Researcher: Which surface does this nanobody cover on its target, a MarR family DNA-binding transcriptional regulator from Pseudomonas borbori?

The target sequence: MEAFFFGYQAFTAKADEMLARRGLSRVHHRILFFIGKYPGLSMKQLLGYLGVSKQALNTPLRQLLEMHLVQSLTAEDDKRKRLLGFTAEGAKLELALRREQAKLLQRAFTEAGETAVDGWLQVNLALGHSLPGTLSSEQD

The starting binder: QVQLVETGGGLVQPGGSLRLSCTASGFDISDLSMTWYRQAPGKQRELVAVINGPGDGTNYTDSVRGRFTISRDNTKNMVYLQMNSLKPEDTAVYYCNVWGSGSWGQGTQVTVSS

Structure prediction before any mutation:
Amino acid sequence: MEAFFFGYQAFTAKADEMLARRGLSRVHHRILFFIGKYPGLSMKQLLGYLGVSKQALNTPLRQLLEMHLVQSLTAEDDKRKRLLGFTAEGAKLELALRREQAKLLQRAFTEAGETAVDGWLQVNLALGHSLPGTLSSEQD
Amino acid sequence: QVQLVETGGGLVQPGGSLRLSCTASGFDISDLSMTWYRQAPGKQRELVAVINGPGDGTNYTDSVRGRFTISRDNTKNMVYLQMNSLKPEDTAVYYCNVWGSGSWGQGTQVTVSS
């Protein structure tokens, strides 16, 4: 339990700092992550991946739209459907966040060794199977 | 002379494959999310696939998921759509575009005869 908690704090520390400079938080980071992974995803898909209510999403998403980090398009074949993607600036921010987290992970992977990394991946995949959003990804 | 040019369309039998190419000239697409749309006769243009700037995030409309693959080569300023297991309902003009752009090229015709 303790190692998982401090590992998570270390993993998010630099990204949290970068986000905080823009008045953004971890909820914004999660939104940016899924838009990067699934560009053009619908609002319904985003809610499913985040596992939150529409009310919980509305304010942080509006902030990203107003800051011109994300843009919303109406689907031409269904005007009631909103699709979400990055602006150029949002794409740059999300990539910068991923780059910092990758630096930390690469250092930890090198220190721990290949067998430990495989075990870590298997444990995390097992944990993730209970979450609705992760069952729709590459797993199956 | 900012331009996106689609190529690679043609006539194929059901079950066949085609690879569409999109060449960007006059601007760099490396940081931009890129799209493929299609428009069948008498229908509204619909989004088919999207790819993020790095090329490691993609999404598809449900009717093509598992059959079509969007990809990009940022060193060549190009985007691709690999279309496998083609069906008559895939018959359309296919367009490449930047995410959010309202400007369209001529597209490339894909015809799947039954």
């Amino acid at each position: 339990m303790e190692a998982f908690f401090f590992g998570y704090q270390a993993f998010t520390a630099k990204a949290d700092e970068m986000l905080a400079r823009r008045g953004l938080s971890r909820v914004h980071h999660r939104i940016l992550f899924f838009i990067g992974k699934y560009p053009g995803l619908s609002m319904k898909q985003l809610l499913g991946y985040l596992g939150v209510s529409k009310q919980a999403l509305n304010t942080p998403l509006r902030q990203l739209l107003e800051m011109h980090l994300v843009q919303s398009l109406t689907a031409e074949d269904d005007k009631r459907k909103r699709l979400l993607g990055f602006t150029a600036e949002g794409a740059k921010l999300e990539l910068a966040l991923r780059r910092e987290q990758a630096k930390l992970l690469q250092r930890a992977f090198t220190e721990a060794g290949e067998t430990a990394v495989d075990g870590w991946l298997q444990v995390n995949l097992a944990l993730g199977h209970s979450l609705p959003g992760t069952l729709s990804s590459e797993q199956d | 002379q900012v331009q996106l040019v689609e190529t690679g369309g043609g006539l194929v039998q059901p079950g066949g494959s085609l690879r569409l190419s999109c060449t960007a000239s006059g601007f760099d697409i490396s940081d931009l999310s890129m799209t493929w749309y299609r428009q069948a006769p008498g229908k509204q243009r619909e989004l088919v696939a999207v790819i993020n700037g790095p090329g490691d995030g993609t999404n598809y409309t449900d009717s093509v998921r598992g059959r079509f693959t969007i990809s990009r080569d940022n060193t060549k300023n190009m985007v691709y759509l690999q279309m496998n297991s083609l069906k008559p309902e895939d018959t359309a003009v296919y367009y490449c575009n930047v995410w959010g752009s309202g400007s369209w090229g001529q597209g490339t015709q894909v015809t799947v005869s039954s």

Modeller: It covers a patch of strands, loops and flanking helices. Numbering runs sequentially along each chain, with no antibody scheme. The binder's Leu32 rests on the target's Ala88, Val50 on Pro39, and Trp99 on the strands. Binder residues Asn52 and Thr58 hydrogen-bond to the target backbone, while Asp56 pairs with the target's Arg98. All structures and outcomes here are predictions, with no measured affinity behind them.

Researcher: Should the first trial, Ser33Lys, be considered a downgrade?

Modeller: Yes, a large predicted downgrade. Ser33, in the binder's CDR1, only grazes the target's Pro39, and with lysine no reliable pose emerges. A long, charged side chain may be hard to bury there.

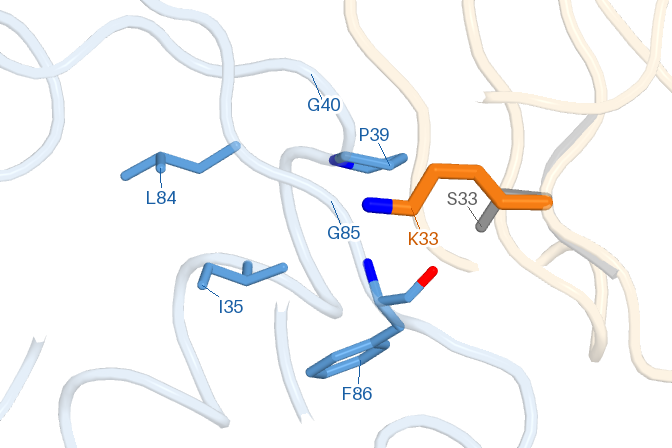
Ser33Lys overlaid on the earlier pose near target Pro39 and Phe86, with the old side chain gray, the new one orange and target residues blue. Dashes in these pictures mark polar contacts in a single prediction; a bond that most other predictions lack is treated as absent in the text.

Researcher: Does Ile51Phe make a better or a worse binder?

Modeller: A worse one, as modelled. This CDR2 isoleucine brushes the target's Pro39, while phenylalanine makes no lasting contact. Gains elsewhere, including a salt bridge from framework Arg45 to the target's Glu76, leave the decline unexplained.

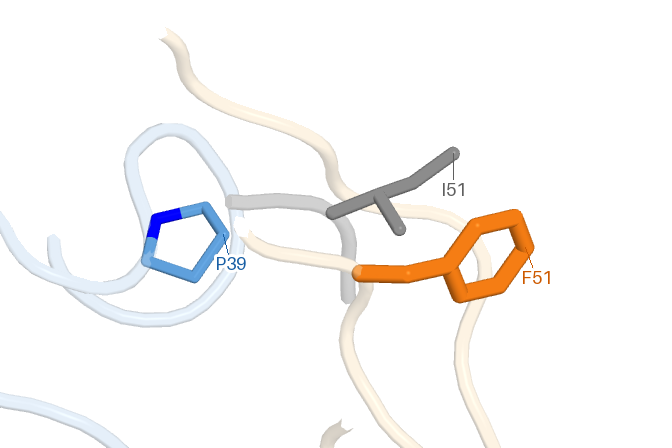
Ile51Phe beside target Pro39.

Researcher: Does Asn59Asp damage the interface?

Modeller: Yes, predicted binding suffers badly. The binder's Asn59 lies lightly against the target loop from Tyr38 to Leu41, and the variant has no convincing placement. Aspartate adds charge and cannot donate a side-chain hydrogen bond, which may suit the loop's backbone carbonyls poorly.

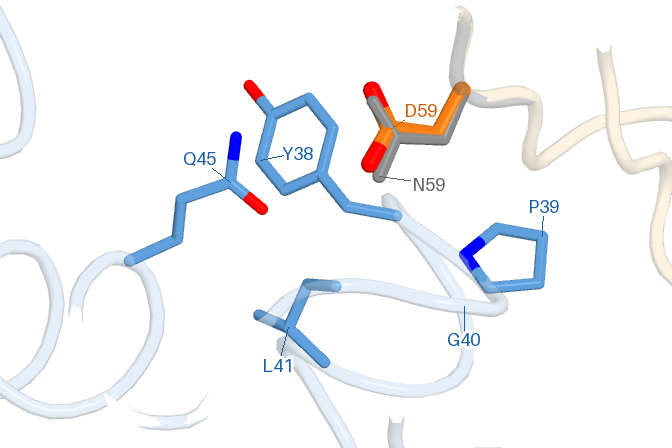
Asn59Asp overlaid on the earlier pose, near target Tyr38, Pro39 and Leu41.

Researcher: Will the target be bound less tightly after Trp99Phe?

Modeller: No, more tightly by prediction, so this becomes the running best. In CDR3, phenylalanine keeps tryptophan's packing on the target's Gly40, Gln71, Leu73, Leu83, Leu84 and Gly85, and adds a backbone hydrogen bond to Gln71. The binder's Gln44 also meets the target's Asp77, and the Arg45 salt bridge appears. The smaller ring may let the loop settle better on this largely nonpolar patch.

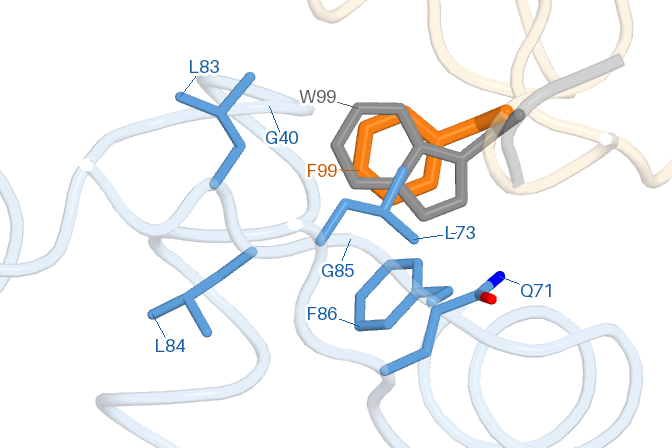
Trp99Phe against target Gln71, Leu73, Leu83 and Leu84.

Researcher: Is Ser33Gln a step down from that running best?

Modeller: No, a predicted upgrade, and it is carried forward. Where serine hardly reached, glutamine hydrogen-bonds to the backbone of the target's Ile35 and Phe86 and packs against Pro39, Gly85 and Phe86. The binder's Asn52 also gains packing on target Gly36, and Asn59 a bond to the Pro39 backbone. Given the lysine result, the site seems to favor reach with a neutral amide tip.

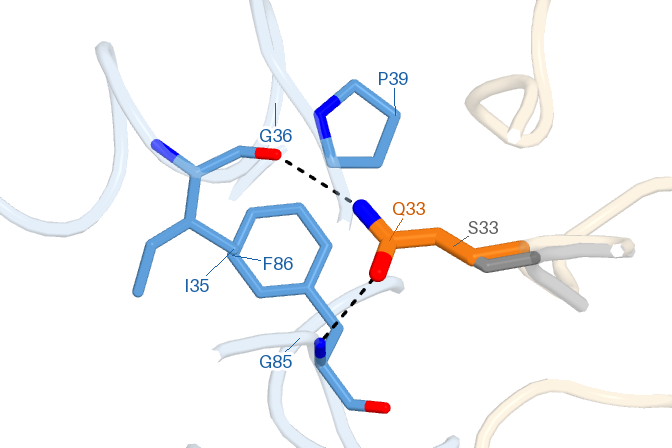
Ser33Gln among target Ile35, Pro39, Gly85 and Phe86.

Researcher: Is the binder better or worse with Gly100Ala?

Modeller: Worse, in the prediction. This CDR3 glycine skims the target's Gln71 and Leu73, and alanine packs on Gln71. Despite that contact, the methyl group may restrict the backbone next to the binder's Phe99.

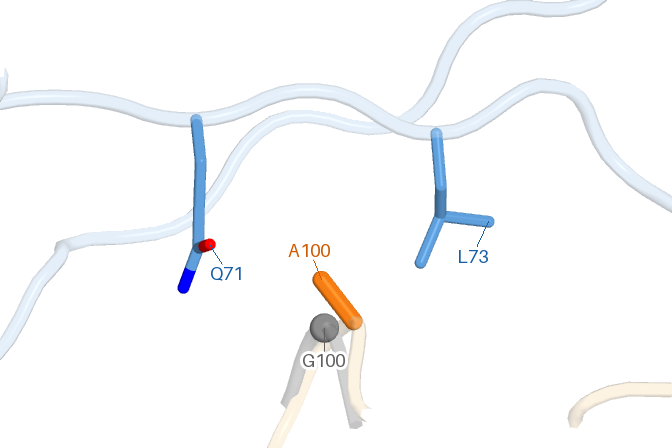
Gly100Ala near target Gln71 and Leu73.

Researcher: Would Asn52Phe harm the interface?

Modeller: Yes, binding is expected to suffer severely. The binder's Asn52 nestles against the target's Gly36 and bonds to its backbone. With phenylalanine, no dependable pose is found, perhaps because the ring is too bulky and lacks a polar tip.

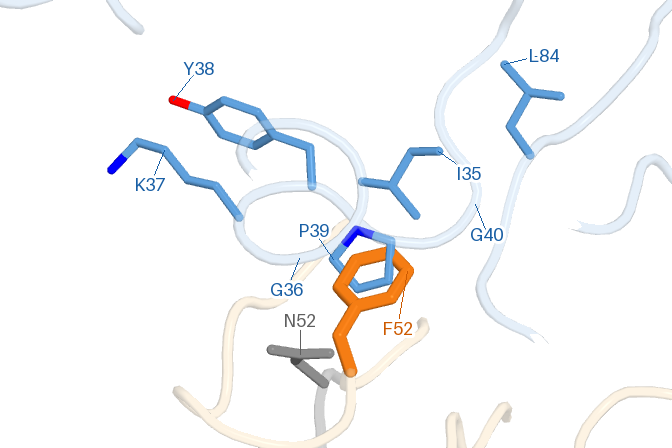
Asn52Phe overlaid on the earlier pose, near target Gly36, Lys37 and Pro39.

Researcher: Does Pro54Leu loosen the hold on the target?

Modeller: No, the predicted hold is about equal. This CDR2 proline just reaches the target's Leu95 and Arg98, whereas leucine packs on Leu95. That nonpolar match brings no clear gain, so the running best keeps proline.

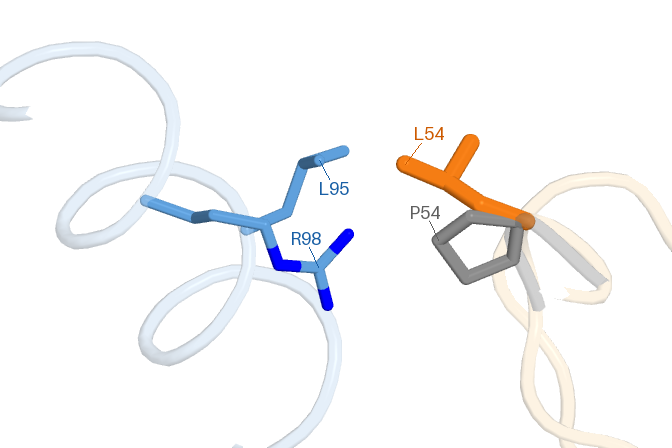
Pro54Leu beside target Leu95 and Arg98.

Researcher: Should Asp31Asn + Gln33Trp + Gly102Asn count as a downgrade?

Modeller: Yes, a steep predicted one, with no trustworthy pose. The binder's Asp31 only skirts the target helix carrying Leu95, and Gly102 has no regular contact. Losing Gln33's bonds to the target backbone is a plausible cause, but this trial cannot separate the swaps.

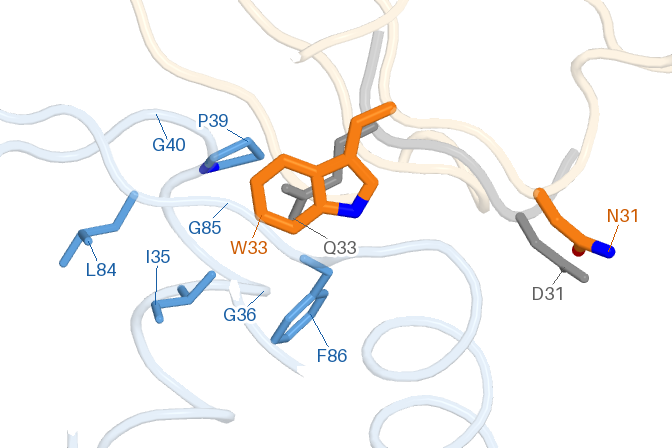
Gln33Trp + Asp31Asn, with target Ile35, Pro39 and Phe86.

Researcher: Does Asp31Gly + Asn52Asp + Gly57Ala give a better or a worse binder?

Modeller: A much worse one, as computed. The binder's Gly31 only brushes target Ala91. Asp52 trades the bond to target Gly36 for a salt bridge with Arg98, and Ala57 packs on target Lys37, but the binder's Thr58 loses its backbone bond to Lys37. The new contacts may not repay the lost hydrogen bonds.

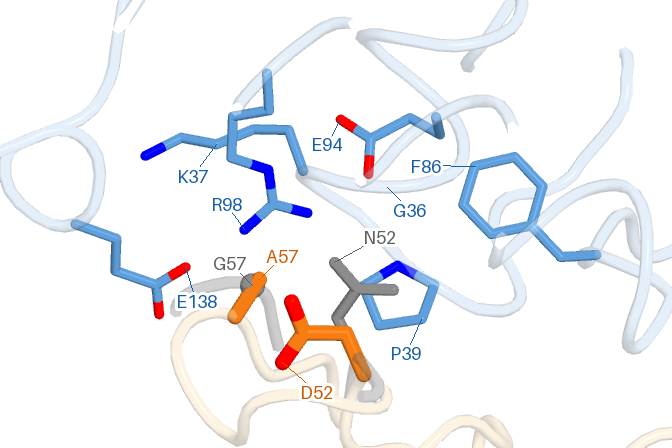
Asn52Asp + Gly57Ala, with target Gly36, Lys37 and Arg98.

Researcher: Is the interface damaged by Leu32Met + Asp56Phe + Phe99Leu?

Modeller: Yes, heavily in the prediction, and the binder finds no credible placement. The swaps alter its contact with target Ala88, remove the charge facing target Arg98, and take the aromatic ring off the strands. Any could contribute.

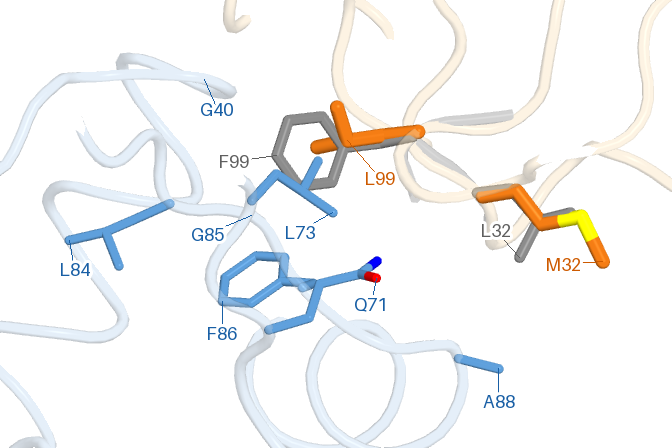
Phe99Leu + Leu32Met, with target Leu73, Leu84 and Ala88.

Researcher: Is the target held less tightly after Asp31Met + Phe99Met + Gly100His?

Modeller: Yes, far less tightly, as modelled. The binder's Met31 gains packing on target Lys92 and Leu95, and His100 on target Leu73. But Met99 only grazes target Gln71, giving up the ring's broad contact and the backbone bond. That loss may outweigh the gains, though no swap is isolated.

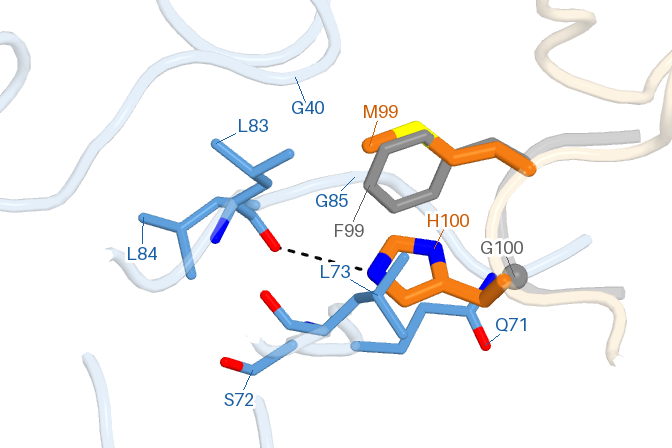
Phe99Met + Gly100His, with target Gln71, Leu73 and Leu84.

Researcher: Is Asp56Ser + Thr58Met + Asn59Ser a downgrade from the running best?

Modeller: Yes, a large predicted one. The binder's Ser56 loses the salt bridge to target Arg98, and Met58 the backbone bond to Lys37. Ser59 still bonds to the target's Pro39 but stops packing on Tyr38. CDR2 seems to loosen at several points together.

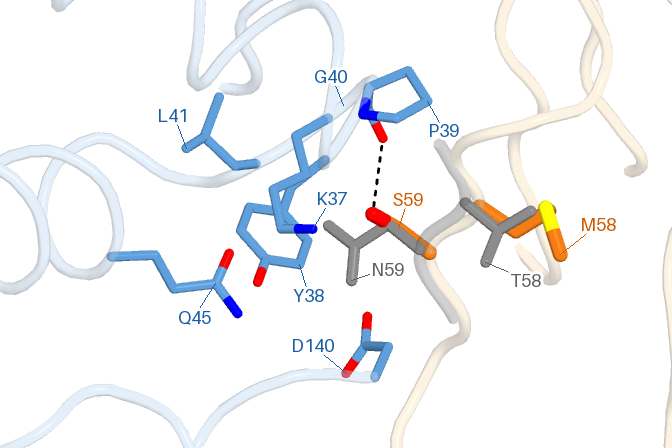
Asn59Ser + Thr58Met, with target Lys37, Tyr38 and Pro39.

Researcher: Does Thr58Ile leave the binder better or worse?

Modeller: Neither; it is predicted to stay comparable, and the running best keeps threonine. The bond to the target's Lys37 joins backbone to backbone and survives the swap. Isoleucine branches like threonine, which may help preserve the geometry.

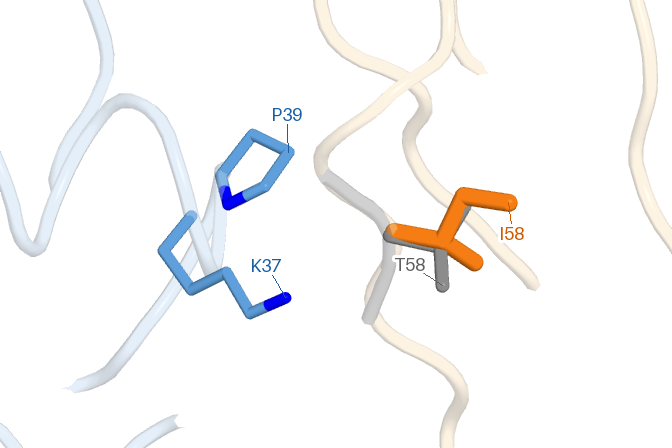
Thr58Ile beside target Lys37 and Pro39.

Researcher: Would Asp31Trp + Gly57Ser + Gly100Arg hurt the interface?

Modeller: Yes, expected binding falls sharply, with no reliable pose. All these binder positions previously touched the target only lightly. Replacing the glycines may crowd or strain the loops, but the blame cannot be assigned.

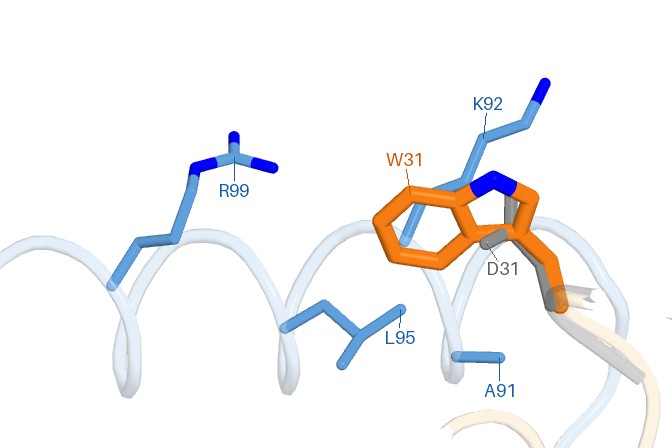
Asp31Trp overlaid on the earlier pose, near target Ala91, Lys92 and Leu95.

Researcher: Will binding be weaker after Asp31Trp + Gly53Thr + Pro54Leu?

Modeller: No, it is predicted to be tighter, making this the running best. The binder's Trp31 spreads over target Ala88, Ala91, Lys92 and Leu95, while Leu32 leaves Ala88. Thr53 brushes target Ala91, and Leu54 packs on Leu95. A broad ring plausibly suits this helix face of small alanines and longer carbon chains. Still, Pro54Leu alone was neutral and the other swaps are never tested singly, so the credit belongs to the set.

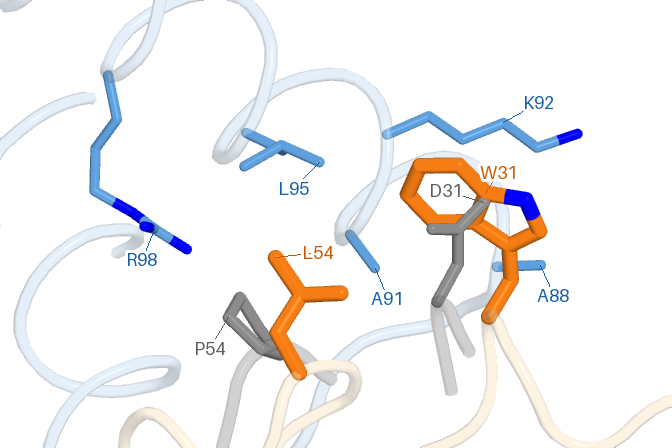
Asp31Trp + Pro54Leu against target Ala88, Ala91, Lys92 and Leu95.

Researcher: Should Gly57Arg be considered a downgrade?

Modeller: Yes, by prediction. The binder's glycine lay lightly against target Gly36, Lys37 and Pro39. Arginine packs on target Lys37 and Arg98, but brings positive charge close to Arg98. The binder's Gln33 also loses its Ile35 bond and Pro39 packing, so repulsion and displacement may both matter.

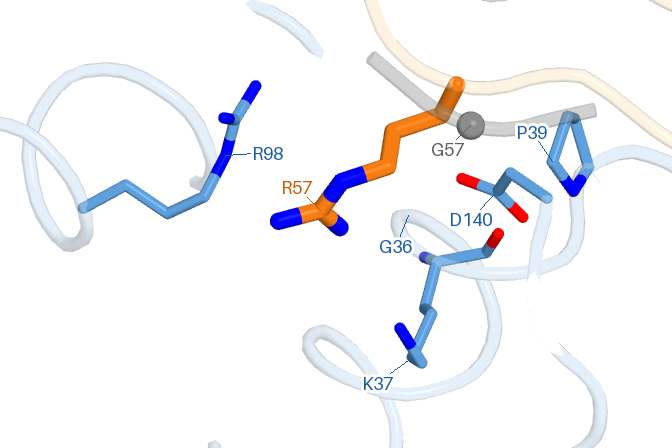
Gly57Arg near target Lys37 and Arg98.

Researcher: Does Trp31Tyr + Gly57Ile + Thr58Gln make a better or a worse binder?

Modeller: A far worse one in the prediction, without a convincing pose. The swaps shrink the ring on the target helix, add bulk near target Lys37, and change the residue bonded to its backbone. Their separate effects are unknown.

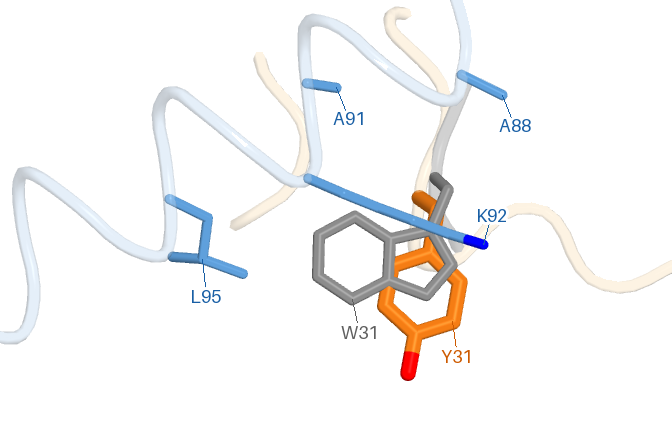
Trp31Tyr by target Ala88, Ala91, Lys92 and Leu95.

Researcher: Which design comes out best overall?

Modeller: The one carrying Asp31Trp + Ser33Gln + Gly53Thr + Pro54Leu + Trp99Phe. It is predicted to bind far better than the start, with a confidently modelled interface.

Its sequence: QVQLVETGGGLVQPGGSLRLSCTASGFDISWLQMTWYRQAPGKQRELVAVINTLGDGTNYTDSVRGRFTISRDNTKNMVYLQMNSLKPEDTAVYYCNVFGSGSWGQGTQVTVSS

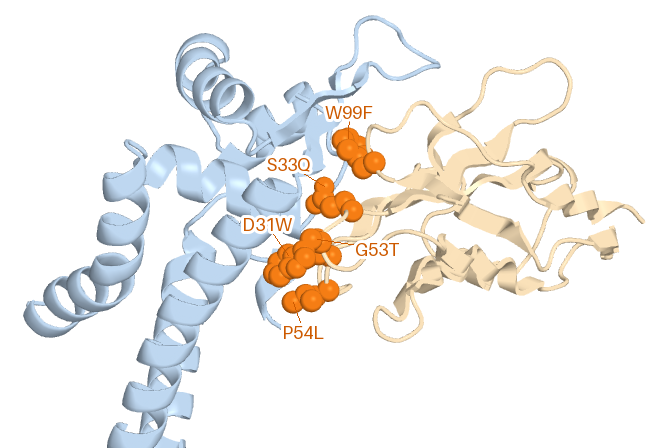
The final complex, with the target pale blue, the binder pale orange and side chains that differ from the start as orange spheres.

Researcher: What does this target want from a binder?

Modeller: The predictions favor nonpolar packing on either side of a hydrogen-bonded center. On the target's strands, they prefer phenylalanine at binder position 99. On the helix around target Leu95, they favor Trp31, Thr53 and Leu54 as a set.

In between, they favor neutral amides at binder positions 33, 52 and 59, bonding to the backbone of target Ile35, Phe86, Gly36 and Pro39. Binder position 58 bonds to target Lys37 through its backbone and accepts threonine or isoleucine. The best design also keeps salt bridges from its Asp56 to target Arg98 and its Arg45 to target Glu76, although neither is tested alone.

The predictions argue against lysine at binder position 33, phenylalanine at 51 or 52, aspartate at 59, and arginine at 57 beside the target's Arg98. Every variant replacing the binder's Gly57 or Gly100 fares worse, though most include other swaps. Extra contact alone is not enough here, especially when it costs hydrogen bonds to the target's backbone.